The site on this bacterial DUF3842 family protein posed a mixed chemical problem. Aromatic and aliphatic side chains lay among charged groups and loop backbone, so a binder had to cover nonpolar surface without stranding polar atoms away from water. The binder was a nanobody, numbered here sequentially along its chain, as is the target. All structures and binding effects described here came from computation, and none from measurement.

Target sequence: MALFYIFDTFSPGSDFYLRIAVVDGQGGGIGRHITIKLREELDPEVEILALGTNAAATVAMLKAGANEGATGERAIIYNAPRVDAITGSVAIILADAMLGEVTPAVAAAIAASPARKFLLPINKAGVEIIGVTPEPLPHLIDALARRLKTFCEGGCRRDV

Starting nanobody: QVQLVESGGGLVQAGGSLRLSCAVSGRTDSIQTVGWFRQAPGKEREFVAGIRWISGRSYVADSAKGRFTISRDNAKNSVYLQMDSLKPEDTALYYCAASRSARSSKIKDPDAWDYWGQGTQVTVSS

The two are predicted to dock like this:
């Protein structure tokens, strides 16, 4: 029988580390895939905050490699202005999306946040984003990760 | 270009307080971090505090922890260093600096900062 030790020296991210929120609801599938890809592509210093509308979504993203997680409307509203970037489906800024799990207050808090938003054009809310070419989800997540990597590495190059 | 203009320096007695301001202007969309360095005569520039431009997450160097607080006013594109319980050892020329880099591991290295203000003098008398 395996004994779990949770005395891992939690290195709570420095108060200064760049922080990206991944927001999801329902089963957390999109958020899980985003989190896996970001953990693969981004500097380990970058903190990933899992924000689920429900516990299943939060846990899915935590298991995928998020550093911390919080669940529920109040948690999302509290954290939205306290991160550097927010990512997820475009549904996370659409009131009553995800069968009502994205409450109007959650959508408003994310949309109004000063954080940069990197959103996938995948939704069931009847929203069409003009100028966007349909792509398979893995391709969209790859593109998302590249954009977030550029965002995170902005001025760290003095090069070109 | 990004321009940084410091203000708020001056002479203060030990135990007193000062608030430094840094007005940030120009192409701020590329800025990730704003911070404060200080330089006492004959010494190298020393990191004091930094703040993420967007999120407001901050870090204060150990020598100033508990006494100094860094904050940002989004409406005014300004960054503040509140300095309390000042000591004569805090006497220095204080510089506002900005960086395009997201890396926290280089926060204390002056060469990792892209833009600098002119500095504002803080003098703490015994």
């Amino acid at each position: 029988m395996a004994l779990f030790y949770i005395f891992d020296t939690f290195s709570p991210g420095s108060d200064f580390y760049l922080r990206i929120a991944v927001v999801d609801g329902q089963g957390g599938g999109i958020g899980r895939h985003i989190t896996i890809k970001l953990r693969e592509e981004l500097d380990p210093e970058v903190e990933i905050l899992a924000l689920g509308t429900n516990a299943a979504a939060t846990v899915a993203m935590l298991k995928a490699g998020a550093n911390e997680g919080a669940t529920g409307e109040r948690a999302i509203i509290y954290n939205a202005p306290r991160v550097d970037a927010i990512t997820g489906s475009v549904a996370i800024i659409l009131a009553d999306a995800m069968l009502g799990e994205v409450t109007p207050a959650v959508a408003a808090a994310i949309a109004a946040s000063p954080a940069r938003k990197f959103l996938l054009p995948i939704n069931k809310a009847g929203v069409e984003i003009i100028g966007v070419t349909p792509e398979p989800l893995p391709h969209l997540i790859d593109a998302l990760a590249r954009r977030l990597k550029t965002f995170c590495e902005g001025g760290c190059r003095r090069d070109v | 270009q990004v321009q940084l203009v410091e203000s708020g320096g001056g002479l203060v007695q030990a135990g007193g307080s000062l608030r430094l301001s840094c007005a940030v202007s120009g192409r701020t969309d590329s800025i990730q971090t704003v911070g404060w360095f200080r330089q006492a005569p004959g010494k190298e520039r020393e990191f004091v505090a930094g703040i993420r431009w967007i999120s407001g997450r901050s870090y204060v160097a150990d020598s100033a922890k508990g006494r100094f607080t860094i904050s940002r006013d989004n409406a005014k594109n300004s960054v503040y260093l509140q300095m309390d319980s000042l000591k004569p050892e805090d006497t220095a020329l204080y510089y506002c600096a900005a960086s395009r880099s997201a890396r926290s591991s280089k926060i204390k290295d002056p060469d990792a900062w892209d833009y600098w203000g002119q500095g504002t003098q803080v003098t703490v008398s015994s």

Each design was compared with the parent sequence, the best found up to that point. Substitutions were always in the binder.

## Design 1: position 58

With asparagine in place of Ser58, the binder's predicted hold on the target was unchanged. Both residues only grazed the target's Asp15 and Phe16 from CDR2. Small gains in CDR3 made no evident difference, and the parent sequence stood.

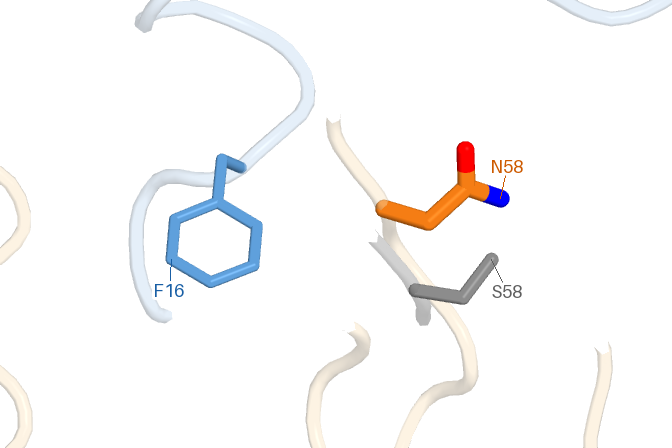
Asparagine in place of Ser58 near target Phe16, with the old side chain gray, the new one orange and target residues blue. Throughout, dashed lines are the polar contacts of just the one model drawn; the discussion ignores those that don't recur across predictions.

## Design 2: position 57

The variant with aspartate in place of Arg57 lost predicted affinity and was dropped. This CDR2 arginine had hydrogen-bonded to the target backbone at Ser14, Asp15 and Tyr17 and formed a salt bridge with Glu47, despite lying near target Arg19. The variant could not be placed reliably, presumably because a short carboxylate offered neither the reach, the donors nor the charge.

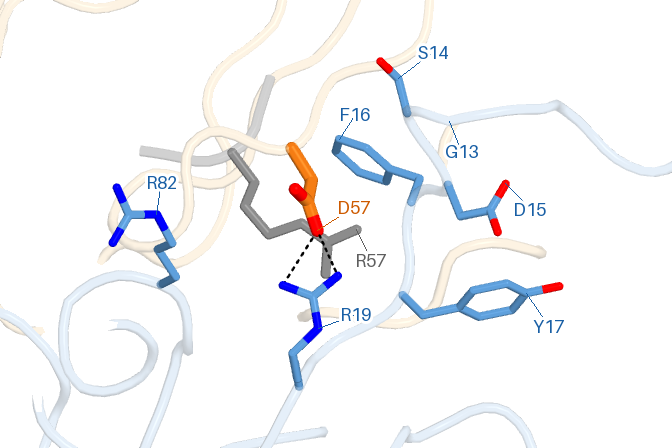
Aspartate in place of Arg57, with target residues 13 to 17, Arg19 and Arg82.

## Design 3: position 55

For tyrosine in place of Ser55, the computed binding outlook was unfavorable. The CDR2 serine had nestled against target Val83 and Asp84, hydrogen-bonding to the latter. No dependable complex emerged, perhaps because the ring could not fit so close a junction, and serine stayed.

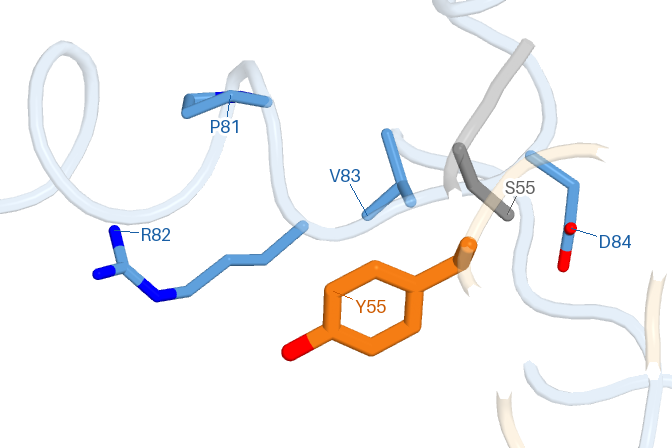
Tyrosine in place of Ser55, beside target Pro81, Arg82, Val83 and Asp84.

## Design 4: position 105

Aspartate in place of Ser105 left the modelled hold about the same. The CDR3 serine had only brushed target Glu45, and aspartate made no lasting contact, so there was apparently little to lose. Binder Arg52 and Ala102 picked up target Leu18, but the parent sequence was retained.

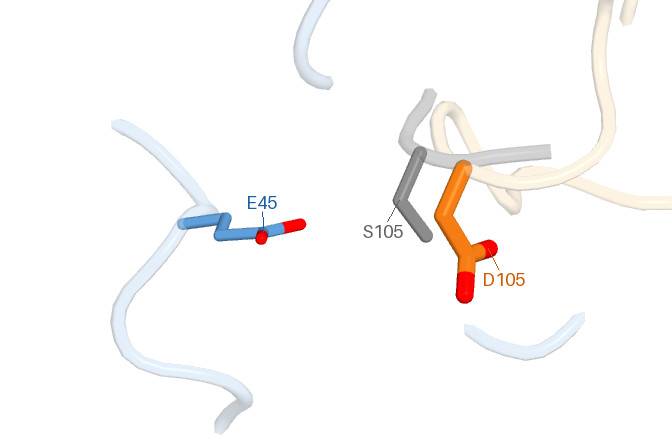
Aspartate in place of Ser105, near target Glu45.

## Design 5: positions 102, 103 and 105

The variant with isoleucine in place of Ala102, tyrosine in place of Arg103 and arginine in place of Ser105 gained greatly in predicted affinity and became the parent sequence. Tyr103 lay against target Asp43 and Glu45, giving up the old salt bridge to Asp43. Arg105 now paired with both carboxylates, and its backbone hydrogen-bonded to Glu45. Ile102 lost alanine's contact with target Cys152 and found no steady replacement. CDR3 seemed to match the acidic patch better, although this design could not apportion the credit.

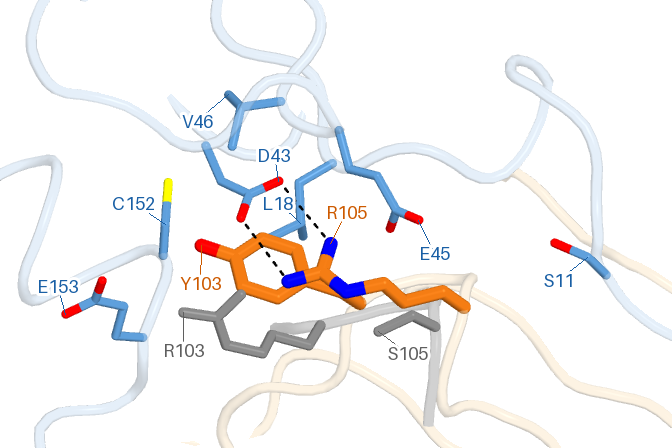
Tyrosine in place of Arg103 and arginine in place of Ser105, with target residues including Leu18, Asp43, Glu45 and Glu153.

## Design 6: position 32

The predicted outlook for asparagine in place of Gln32 was neutral. The shorter CDR1 amide exchanged a hydrogen bond to the target's Phe151 backbone for one to Asp84. Gains and losses elsewhere appeared to cancel, and glutamine was kept.

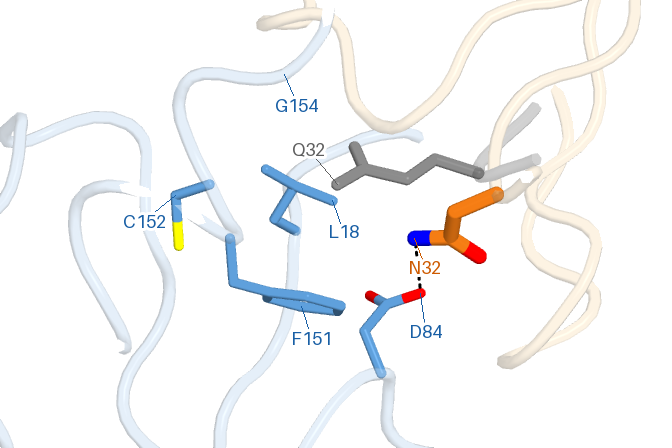
Asparagine in place of Gln32, with target Leu18, Asp84, Phe151, Cys152 and Gly154.

## Design 7: position 58

With asparagine in place of Ser58, now on the newer parent sequence, the expected hold was again unchanged. Serine had skimmed target Phe16, and asparagine skimmed Asp15 as well. The position seemed too peripheral to matter, and the substitution was not adopted.

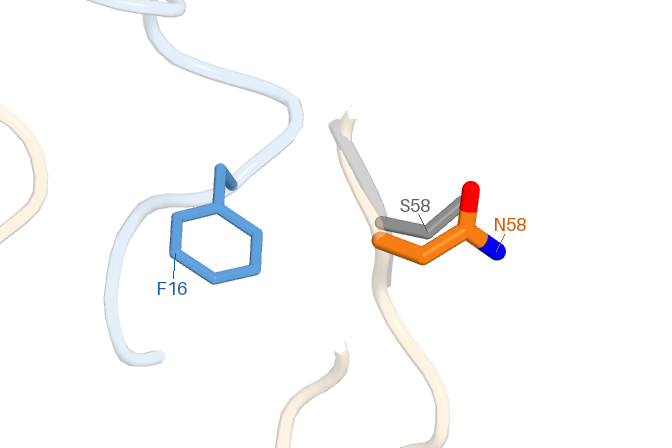
Asparagine in place of Ser58, next to target Phe16.

## Design 8: position 103

The variant with arginine in place of Tyr103 lost modelled affinity. The reversion restored the salt bridge to target Asp43 but removed the ring's packing against Asp43 and Glu45. This isolated tyrosine's contribution, and it stayed. With binder Arg105 already serving those carboxylates, a broad ring was probably more useful than another charge.

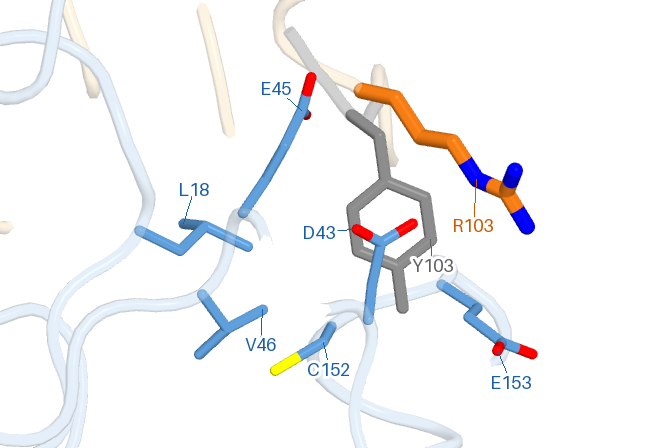
Arginine in place of Tyr103, with target Leu18, Asp43, Glu45, Val46, Cys152 and Glu153.

## Design 9: position 57

Proline in place of Arg57 had a very poor predicted outlook and was discarded. No credible binding arrangement was found. Like aspartate, proline could replace neither arginine's hydrogen bonds to the target loop nor its pairing with Glu47, and it may also have strained CDR2.

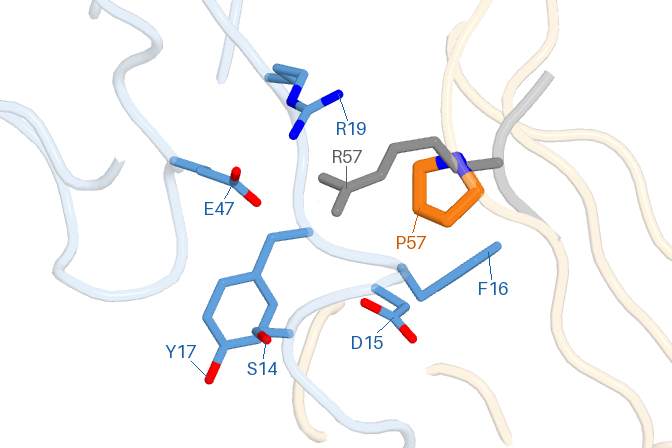
Proline in place of Arg57, laid onto the earlier design's pose, with target residues 14 to 17, Arg19 and Glu47.

## Design 10: position 101

With asparagine in place of Ser101, the computed hold stayed about level. The CDR3 serine had hydrogen-bonded to the target's Cys152 backbone and rested on Glu153. Asparagine bonded to the Phe151 backbone and touched Leu18 instead, apparently an even trade, and was not carried forward.

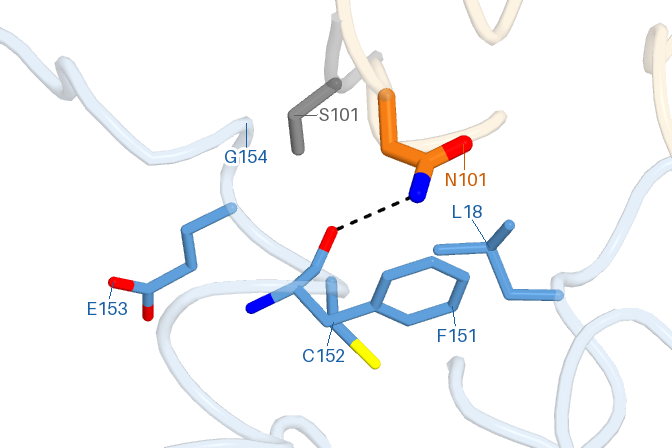
Asparagine in place of Ser101, with target Leu18 and residues 151 to 154.

## Design 11: position 101

The variant with glycine in place of Ser101 gained predicted affinity and became the parent sequence. Glycine surrendered serine's hydrogen bond and only skirted target residues 151 to 154. However, binder Gln32 now bonded to the Cys152 backbone and binder Tyr103 to Glu153, while Arg105 lost some packing on target Glu45. Glycine may have given its neighbors room or flexibility that serine and asparagine did not.

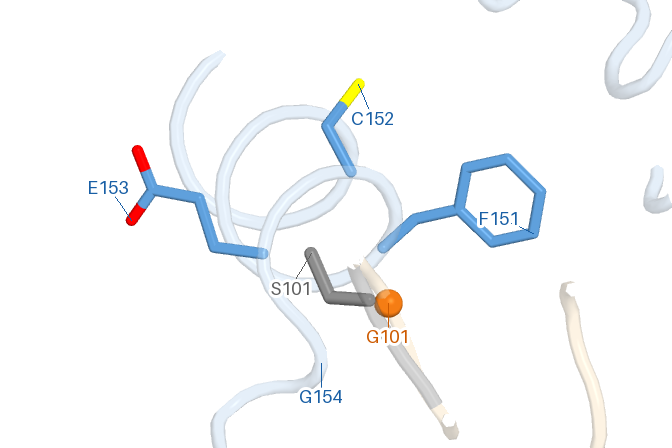
Glycine in place of Ser101, beside target Phe151, Cys152, Glu153 and Gly154.

## Design 12: positions 57, 103 and 109

With tyrosine in place of Arg57, arginine in place of Tyr103 and proline in place of Asp109, the predicted outlook was much worse, and none was kept. The complex could not be modelled reliably. Arg57's polar network was removed along with Tyr103, which by then spanned target Leu18, Asp43, Glu45, Cys152 and Glu153. Asp109 had made no stable contact. Earlier designs made the first two substitutions likely causes, but their shares could not be separated.

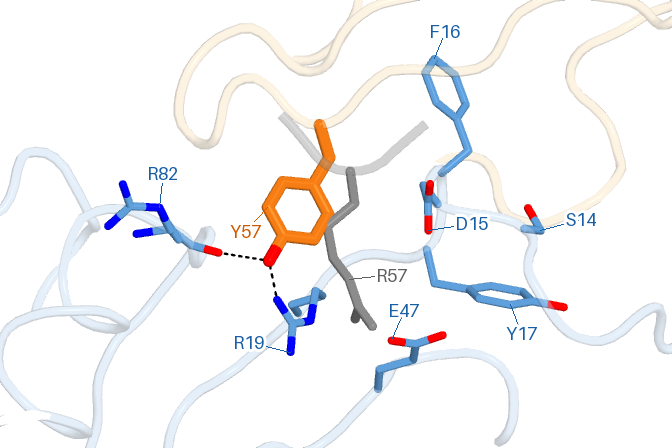
Tyrosine in place of Arg57, with target residues 14 to 17, Arg19, Glu47 and Arg82.

## Design 13: position 99

Lysine in place of Ser99 made the modelled hold far weaker and was rejected. The serine had no persistent target contact, and the variant found no trustworthy pose, so contacts did not explain the loss. A long, charged side chain may have disturbed the base of CDR3.

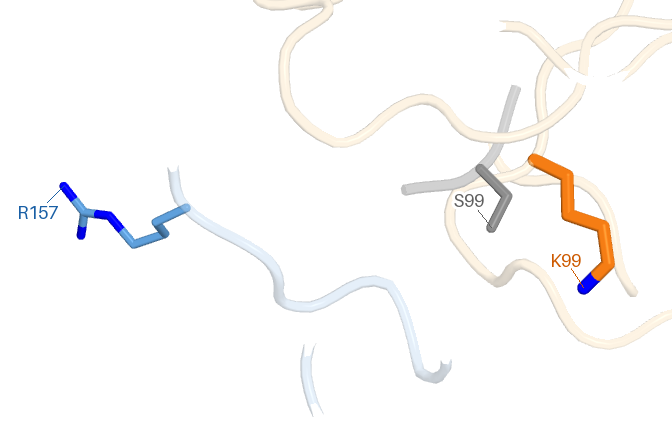
Lysine in place of Ser99, with target Arg157.

## Design 14: position 108

The variant with methionine in place of Lys108 kept its predicted affinity. The CDR3 lysine had leaned on target Phe10 and hydrogen-bonded to its backbone, whereas methionine hardly reached it. That contact was apparently worth little, and the parent sequence stood.

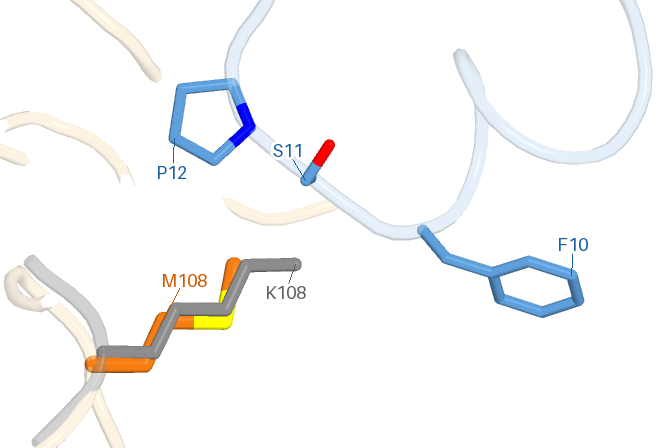
Methionine in place of Lys108, near target Phe10, Ser11 and Pro12.

## Design 15: position 50

For aspartate in place of Gly50, the computed outlook was strongly negative. The CDR2 glycine had just touched target Phe16, a ring also contacted by binder Arg52, Tyr59 and Ile107. The variant had no convincing pose, plausibly because a carboxylate crowded this aromatic ring's seat, and glycine remained.

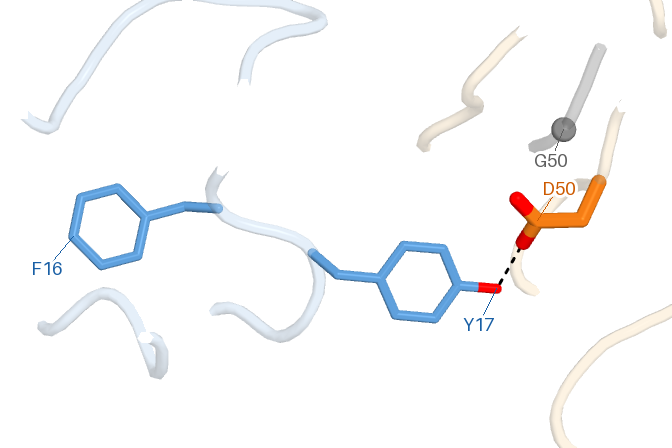
Aspartate in place of Gly50, beside target Phe16 and Tyr17.

## Design 16: position 54

With leucine in place of Ile54, the predicted hold was stronger, and this became the parent sequence. Isoleucine had lain against target Asp84, Pro114 and Ala115. Leucine kept Ala115 and shifted to Arg116 and Phe151. Branching farther from the backbone probably let this CDR2 side chain trade a carboxylate neighbor for better nonpolar packing.

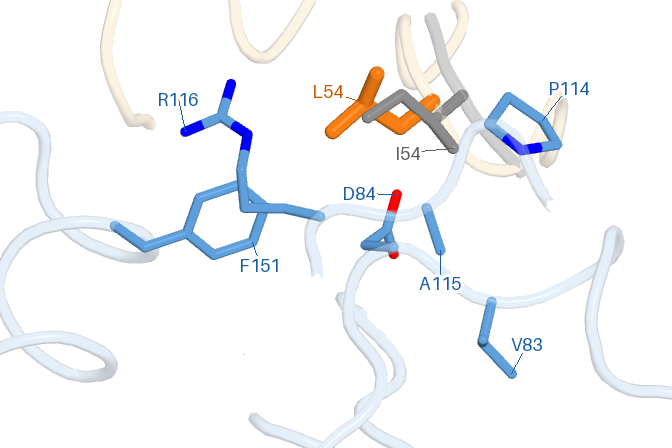
Leucine in place of Ile54, with target Val83, Asp84, Pro114, Ala115, Arg116 and Phe151.

## Design 17: position 108

The variant with methionine in place of Lys108 again held its expected affinity. On this parent sequence neither residue engaged the target steadily. Binder Arg105 regained its packing on target Glu45 without evident benefit, and lysine stayed.

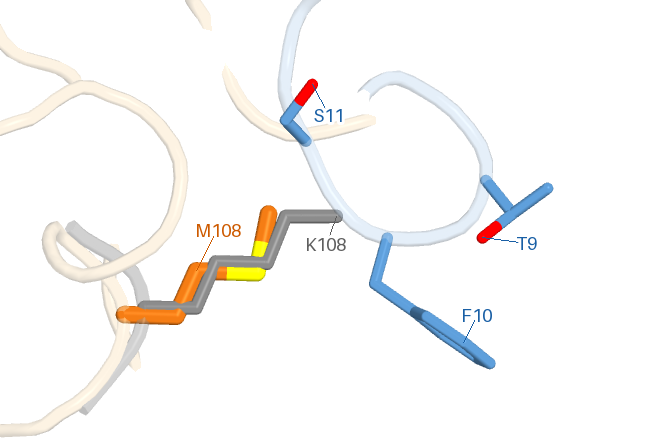
Methionine in place of Lys108, near target Thr9, Phe10 and Ser11.

## What the target wants

Design 16 was the best overall, carrying Leu54, Gly101, Ile102, Tyr103 and Arg105. Its interface was modelled with confidence, and its predicted binding was far better than the starting nanobody's.

Final nanobody: QVQLVESGGGLVQAGGSLRLSCAVSGRTDSIQTVGWFRQAPGKEREFVAGIRWLSGRSYVADSAKGRFTISRDNAKNSVYLQMDSLKPEDTALYYCAASRGIYSRKIKDPDAWDYWGQGTQVTVSS

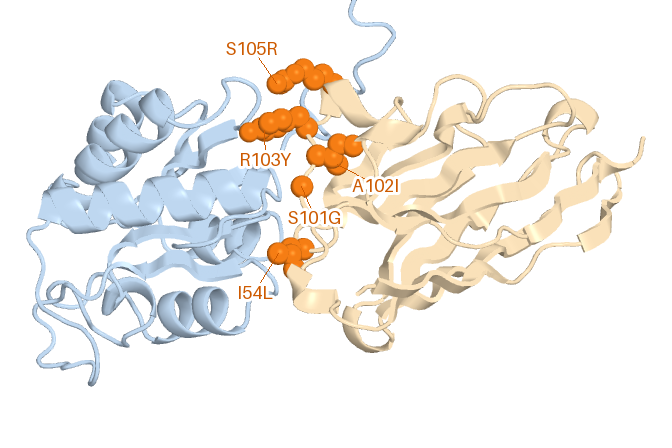
The final complex, with the target pale blue, the binder pale orange and side chains that differ from the start as orange spheres.

In CDR2, the predictions favored arginine at 57 for the target's loop backbone and Glu47, a small hydrogen-bonding residue at 55 for Asp84, and leucine at 54 against Ala115, Arg116 and Phe151. Binder Arg52, Tyr59 and Ile107 surrounded target Phe16, though none was varied.

In CDR3, they favored glycine at 101 and tyrosine at 103, lying across target Leu18, Asp43, Glu45 and Glu153. Arg105 supplied the countercharge for Asp43 and Glu45, although neither it nor Ile102 was tested alone. Binder positions 32, 58 and 108 tolerated the substitutions tried.

The predictions argued against replacing Arg57, returning to arginine at 103, putting a bulky ring at 55, or introducing a charged side chain at Gly50 or Ser99, where scant target contact was no guarantee of tolerance.